Scientist: The target is an OmpR/PhoB-type domain-containing protein from a Ktedonobacteraceae bacterium.

Target sequence: MSQQFKYFQLHPLLAETTHLILNYDQGILSLVVGEEILEQQLLSPSEMYVIDALLKNYPEYCPYEAVLAAMTGKSIDACREKVLWGLEEGTVDVVMRPVRNLLGRCRLKLRPFGIEIKSLVHMGYLLVPLKRKSGARVNFSTLERVEKK

Starting binder: MIEKYTDKEIDIIFNAMYEHHEEQQKEIIEEYENSDVDEAIIVLNAIIRKYKKILKILKQEKDKKKRKRYIKDMKSMIKEYEYYLEQVKKR

Folding the sequences together gives this model.
């Protein structure tokens, strides 16, 4: 029958005692600490499917084809073929353009949970902590180079 | 979750990765100069986990002169990102 709830612990994106609950029937995403609900957001069906895909892939990035499949309802195989063609032709931006507004809405819905959607060029999308201010920077200028062959 | 890549699809993926590898690395490094350590760790781990999955898929095929090169290159990319991850963790 229907999946009513799914729990996402998302460590280290969220603290160990914190998790999200997605209610598929109502389209409600809840932030829970212990037994207390600290935040809730109502999701449209499209937002729910895309956010579900992002959450299911965490801690990995969500590939472009998974977001397309979530938005369109088409098979992952069909969406993968479009993305691979876009990668080959250098037109991935065109392939992904239809999801741009929806991802923007998803970003707004995730901000109250302290979560941001980061775009990884030519890979897909990843959930990361919402940044308040510049923190410590990684200084890669002192790292050893690795030569590619 | 299935690993049903044809040889043509693997070629397309690797050609795209080879063409953009240096650009992707530079963008990741530059973004992390302005990000906090927690974001950098999350992003690097996400990339490493995905690449290890691809490596597992490549290793499942036995007839693989071409895949042996892809396997070598994927291992090299994983080692490079693991090195960056270790440097980030030291902060």
């Amino acid at each position: 029958m229907s999946q009513q709830f799914k729990y996402f612990q998302l460590h280290p994106l969220l603290a160990e005692t914190t998790h999200l609950i997605l209610n598929y029937d109502q389209g409600i995403l809840s932030l829970v600490v212990g037994e207390e609900i600290l935040e809730q957001q109502l999701l449209s069906p499209s937002e729910m499917y895309v956010i579900d895909a992002l959450l299911k892939n965490y801690p990995e990035y969500c590939p472009y084809e998974a977001v397309l499949a979530a938005m369109t309802g088409k098979s992952i195989d069909a969406c993968r073929e479009k993305v691979l063609w876009g990668l080959e032709e250098g037109t991935v931006d065109v392939v992904m353009r239809p999801v741009r507004n929806l991802l923007g809405r998803c970003r707004l819905k995730l901000r109250p949970f302290g979560i941001e959607i980061k775009s990884l060029v030519h890979m897909g999308y990843l959930l990361v902590p919402l940044k308040r201010k510049s923190g410590a920077r990684v200084n890669f200028s002192t790292l050893e180079r690795v030569e590619k062959k | 979750m299935i690993e049903k890549y044809t040889d043509k699809e693997i070629d397309i993926i690797f050609n795209a990765m080879y063409e953009h590898h240096e650009e992707q690395q530079k963008e990741i490094i530059e973004e992390y100069e302005n990000s906090d350590v927690d974001e950098a760790i999350i992003v690097l781990n996400a990339i490493i986990r995905k690449y290890k999955k691809i490596l597992k898929i490549l290793k499942q095929e036995k007839d693989k002169k071409k895949r042996k090169r892809y396997i070598k290159d994927m291992k090299s990319m994983i080692k490079e990102y693991e090195y960056y991850l270790e440097q980030v963790k030291k902060r």

Colleague: Every structure and binding effect here is inferred by computation rather than observed.

Scientist: The binder's Ile42, in helix 2, rests against target Pro12 and Pro129. Compared with the parent, meaning the best design so far, does Ile42Trp improve binding?

Colleague: No, predicted binding declines. The variant has no reliably modelled pose, perhaps because tryptophan is too bulky to fit beside those prolines.

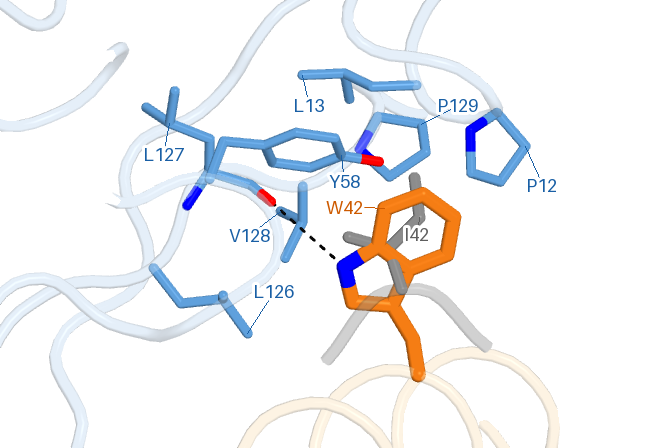
Ile42Trp near target Pro12, Leu126 and Pro129, with the old side chain gray, the new one orange and target residues blue. Only one of the repeated predictions is pictured each time, with dashes for its possible hydrogen bonds; the discussion ignores those that don't recur across predictions.

Scientist: Binder Ala16, in helix 1, grazes target Leu87, while Glu80, in helix 3, has no lasting contact. Tell me if Ala16Ser with Glu80Arg compromises binding.

Colleague: No, predicted binding is intact. Ser16 brushes target Leu87 and His122, Arg80 stays unengaged, and binder His20 gains a hydrogen bond to His122. Serine is probably small enough to be tolerated.

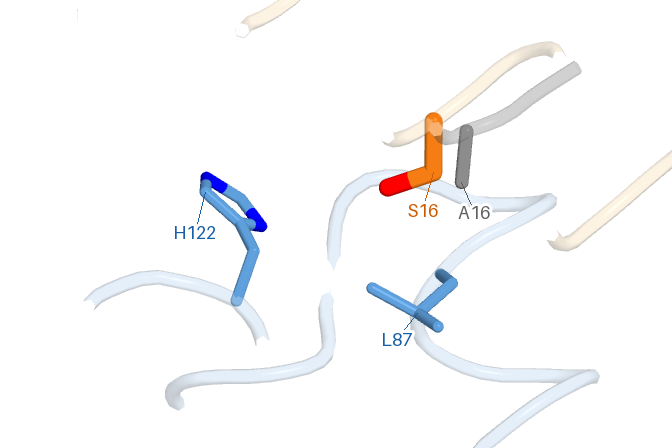
Ala16Ser beside target Leu87 and His122.

Scientist: Binder Asn34, ending helix 1, lightly touches target Lys131 and Arg137. What's the verdict on Asn34Tyr?

Colleague: Neutral, with computed binding about unchanged. The tyrosine finds no steady partner. The pose shifts, adding salt bridges to target Arg80 and Lys131, but with no evident net benefit.

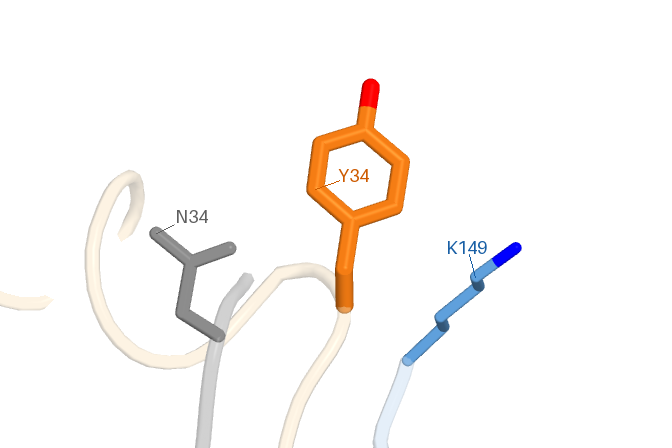
Asn34Tyr and target Lys149, with the old binder laid onto the new pose.

Scientist: Binder Ala46, in helix 2, lies against target Glu60 and Leu126. Does Ala46Leu improve on the parent?

Colleague: No, it is predicted to bind less well, and its placement is uncertain. The helix probably sits too close to the target here for a larger side chain.

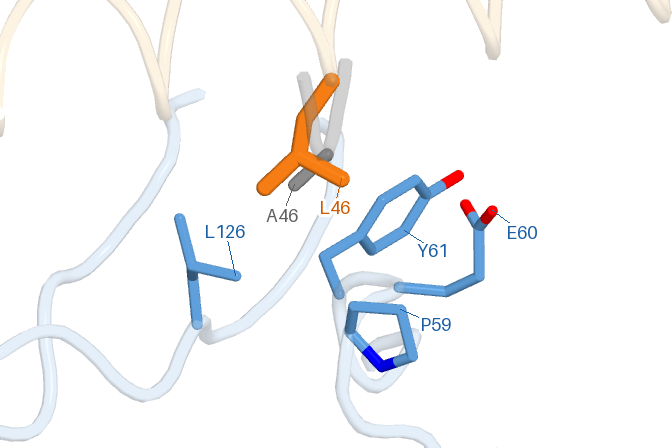
Ala46Leu among target Pro59, Glu60, Tyr61 and Leu126.

Scientist: Binder Asp38, early in helix 2, makes no steady target contact. Tell me if Asp38Leu compromises binding.

Colleague: It doesn't; it greatly strengthens predicted binding, and this becomes the parent. Leu38 settles against target Pro12 and Pro129, whose nonpolar rings likely suit leucine better than a carboxylate. The pose shifts, and binder Tyr32 gains a hydrogen bond to target Lys118.

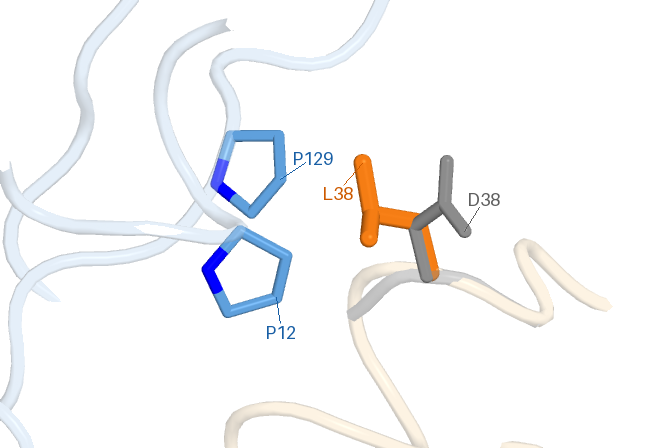
Asp38Leu beside target Pro12 and Pro129.

Scientist: Binder Glu3, in the opening loop, just reaches target Arg80. What's the verdict on Glu3Asp?

Colleague: Neutral, with little predicted change. The shorter acid loses that touch, which probably mattered little. The pose moves, dropping binder Tyr32's hydrogen bond while Glu33 meets target Leu143.

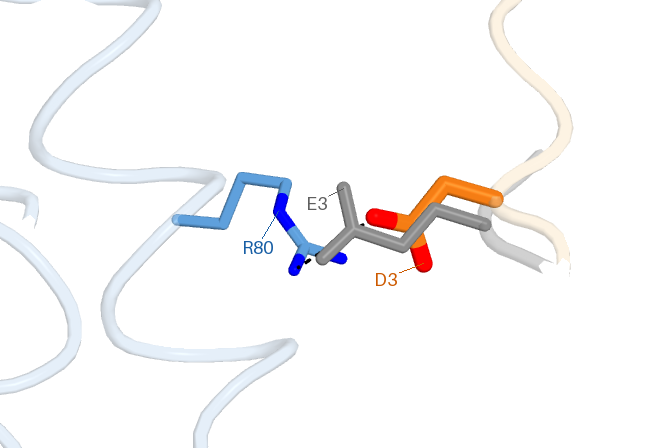
Glu3Asp near target Arg80, with the old binder laid onto the new pose.

Scientist: In binder helix 1, Glu9 leans on target Leu84, while Gln24 contacts target Met123 and hydrogen-bonds to Val121's backbone. Does Glu9Asp with Gln24His improve binding?

Colleague: Yes, modelled binding improves, and both replacements carry forward. Asp9 still meets Leu84, His24 has no steady partner, and binder His20 now reaches Val121. These contacts don't clearly explain the gain, and neither replacement can be credited alone.

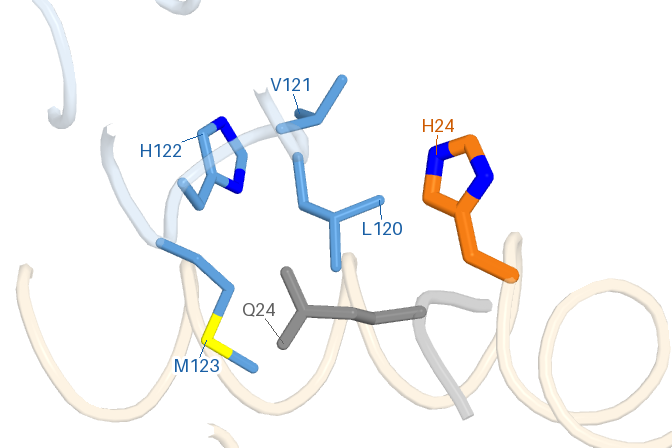
Gln24His near target Val121, His122 and Met123.

Scientist: Binder Lys8, in helix 1, forms a salt bridge with target Glu88. Tell me if Lys8Arg compromises binding.

Colleague: Yes, predicted binding is compromised, although arginine keeps the bridge. The pose shifts and binder His20 leaves target Val121, so preserving charge may not preserve the fit.

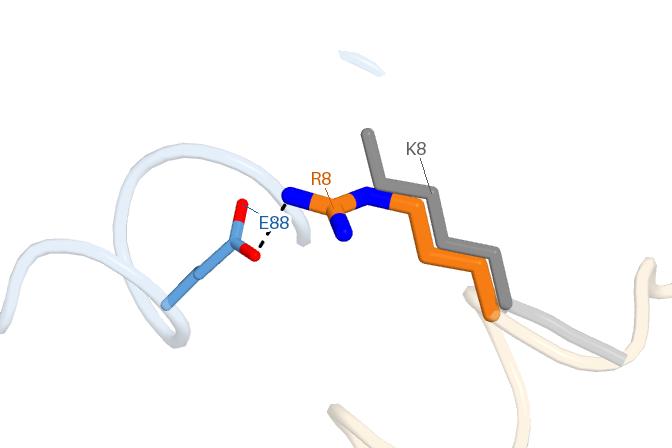
Lys8Arg and target Glu88, with the old binder laid onto the new pose.

Scientist: Binder Glu39, in helix 2, bridges to target Lys118 and Lys131 and touches Pro129. What's the verdict on Glu39Lys?

Colleague: Unfavourable, with weaker computed binding. Lys39 lies against target Val128 and Pro129, but both salt bridges vanish. Its positive charge near Lys118 probably turns attraction into repulsion.

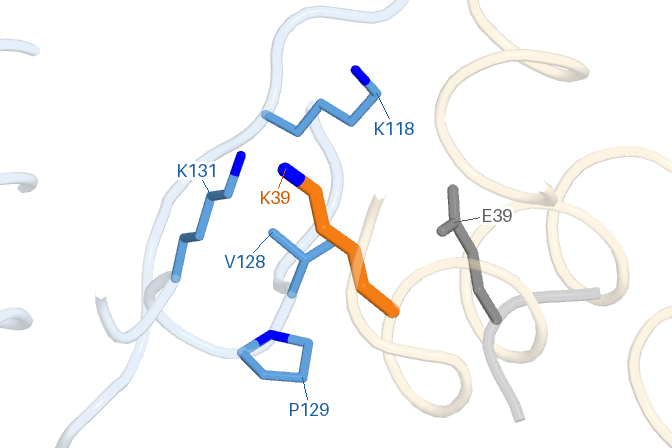
Glu39Lys among target Lys118, Val128, Pro129 and Lys131.

Scientist: Binder Ile12, in helix 1, nestles against target Leu87 and Glu88. Does Ile12Ser improve on the parent?

Colleague: No, predicted binding declines sharply. Serine only skims target Leu84 and Glu88, and binder Lys8 loses its salt bridge. Isoleucine's nonpolar bulk probably anchors this stretch against the target helix.

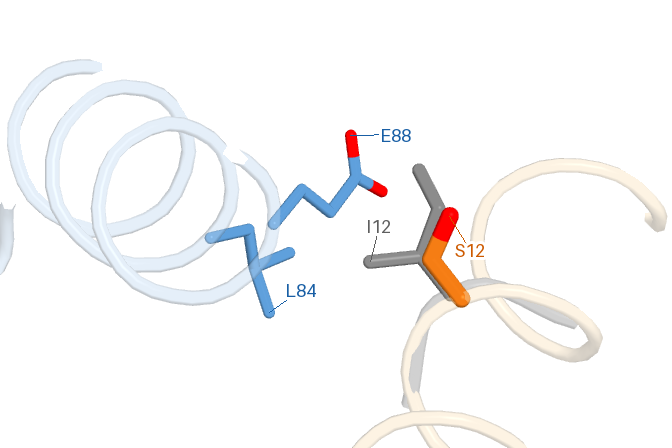
Ile12Ser near target Leu84 and Glu88, with the old binder laid onto the new pose.

Scientist: Binder Lys8 and Glu39 make their salt bridges, and Ala16 now contacts target Leu87 and hydrogen-bonds through its backbone to His122. Tell me if Lys8Leu, Ala16Arg and Glu39Thr together compromise binding.

Colleague: Yes, severely, by prediction. Arg16 keeps Leu87 and hydrogen-bonds to the backbone of target His122 and Met123, but Leu8 touches nothing steadily and Thr39 only meets target Val128. The pose shifts. Losing those bridges plausibly hurts, though the blame can't be divided.

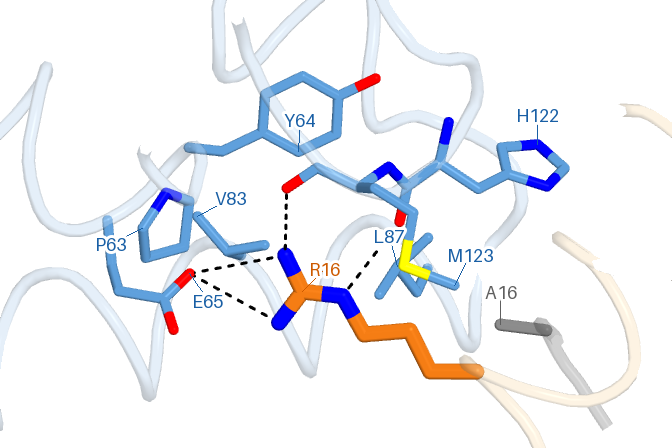
Ala16Arg near target Leu87, His122 and Met123.

Scientist: Binder His20, in helix 1, sits against target Val121 and His122. What's the verdict on His20Val?

Colleague: Favourable: predicted binding improves, making this the parent. Valine keeps both contacts, and binder His24 now reaches Val121 too. A compact nonpolar side chain may let the helix seat better on this target loop.

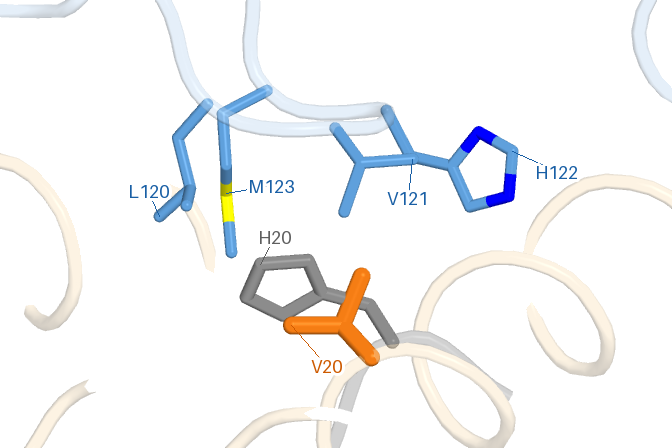
His20Val beside target Val121 and His122.

Scientist: In binder helix 1, Met17 lies against target His122 and Met123, and Tyr32 hydrogen-bonds to target Lys118. Does Met17Glu with Tyr32Phe improve binding?

Colleague: No, computed binding declines. Glu17 hardly reaches its neighbours, and Phe32 lacks the hydroxyl for that bond. Either loss could be responsible.

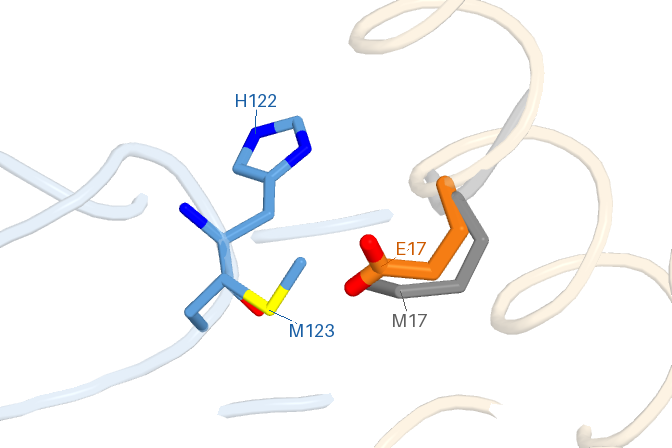
Met17Glu near target His122 and Met123, with the old binder laid onto the new pose.

Scientist: Binder Glu39 still bridges the two target lysines, and Ala46 now touches target Tyr61 and Leu126. Tell me if Glu39Asp with Ala46Arg compromises binding.

Colleague: Yes, predicted binding is far weaker, with no dependable pose. Arginine may crowd position 46, as leucine seemed to, and aspartate may fall short of the lysines, but their effects can't be separated.

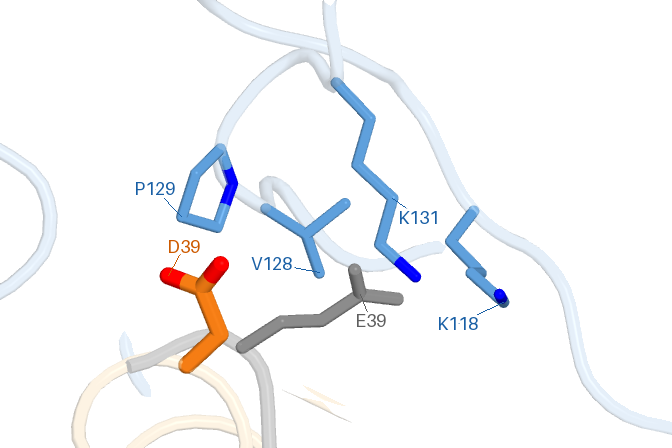
Glu39Asp near target Lys118 and Lys131, with the variant laid onto the parent's pose.

Scientist: In binder helix 1, Glu19 hydrogen-bonds to target His122 and Glu23 has no steady partner. In helix 2, Lys53 bridges to target Glu60. What's the verdict on Glu19Gly, Glu23Leu and Lys53Leu together?

Colleague: Very unfavourable, with much weaker modelled binding. None of the new residues holds a target contact. Both polar links disappear, and glycine may loosen the helix, so several causes are possible.

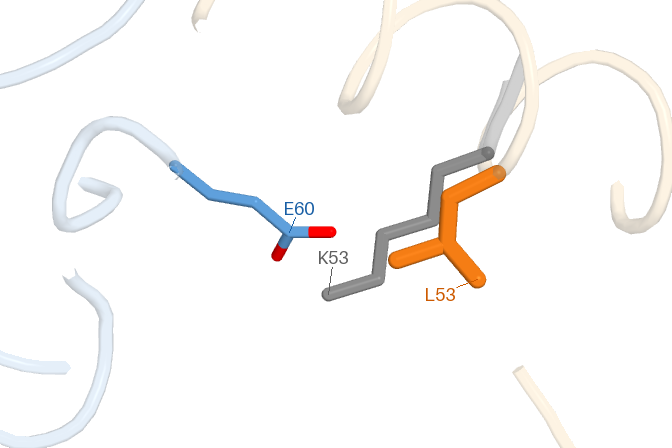
Lys53Leu near target Glu60.

Scientist: Back to binder Met17, against target His122 and Met123. Does Met17Leu alone improve on the parent?

Colleague: No, predicted binding declines. Leucine merely brushes Met123, the pose shifts, and binder Tyr32 loses its hydrogen bond. Methionine's long, flexible, nonpolar chain probably fits here in a way that neither leucine nor glutamate does.

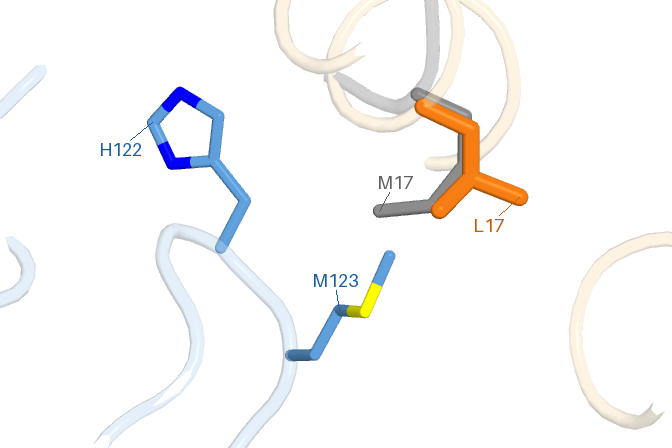
Met17Leu beside target His122 and Met123.

Scientist: Binder Ser35, in the loop after helix 1, grazes target Lys131. Lys50, in helix 2, contacts target Met123 and hydrogen-bonds to its backbone. Tyr84, in helix 3, has no steady contact. Tell me if Ser35Gly, Lys50Gly and Tyr84Leu together compromise binding.

Colleague: They don't; they strengthen predicted binding, and all are kept. Gly50 skims target Tyr61, while the other two stay unengaged. The pose shifts: binder Ile12 gains target Leu84, and Ala16 and His24 hydrogen-bond with target His122 and Val121 respectively, though Tyr32's bond is lost. Smaller side chains may allow this reseating, but no single replacement earns the credit.

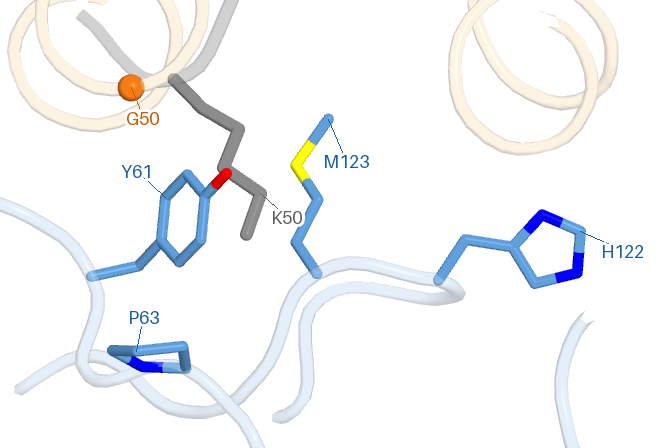
Lys50Gly near target Tyr61 and Met123.

Scientist: Which design is best overall?

Colleague: That last variant, predicted to bind far better than the start, with a confidently modelled interface. It carries Glu9Asp, His20Val, Gln24His, Ser35Gly, Asp38Leu, Lys50Gly and Tyr84Leu.

Final binder: MIEKYTDKDIDIIFNAMYEVHEEHQKEIIEEYENGDVLEAIIVLNAIIRGYKKILKILKQEKDKKKRKRYIKDMKSMIKEYEYLLEQVKKR

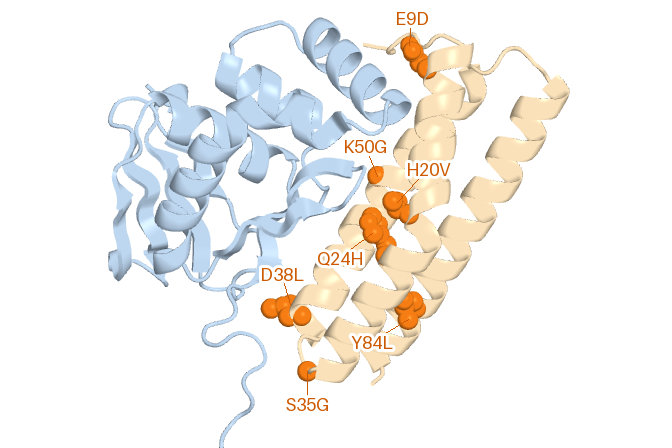
The final complex, target pale blue and binder pale orange, with side chains that differ from the start as orange spheres.

Scientist: So what does this target want from a binder?

Colleague: The predictions favour well-fitted nonpolar side chains along two binder helices. In helix 1, that means Ile12 against target Leu84, Leu87 and Glu88, Met17 against His122 and Met123, and compact Val20 against Val121 and His122. In helix 2, it means Leu38 and Ile42 over target Pro12 and Pro129, and a small Ala46 beside Leu126.

They also favour complementary charges: binder Glu39 facing target Lys118 and Lys131, lysine rather than arginine at 8 facing target Glu88 and, less certainly, Lys53 facing target Glu60.

They disfavour tryptophan at binder position 42, bulk at 46, a small polar residue at 12 and a positive charge at 39. Even conservative replacements, such as leucine at 17, can weaken predicted binding.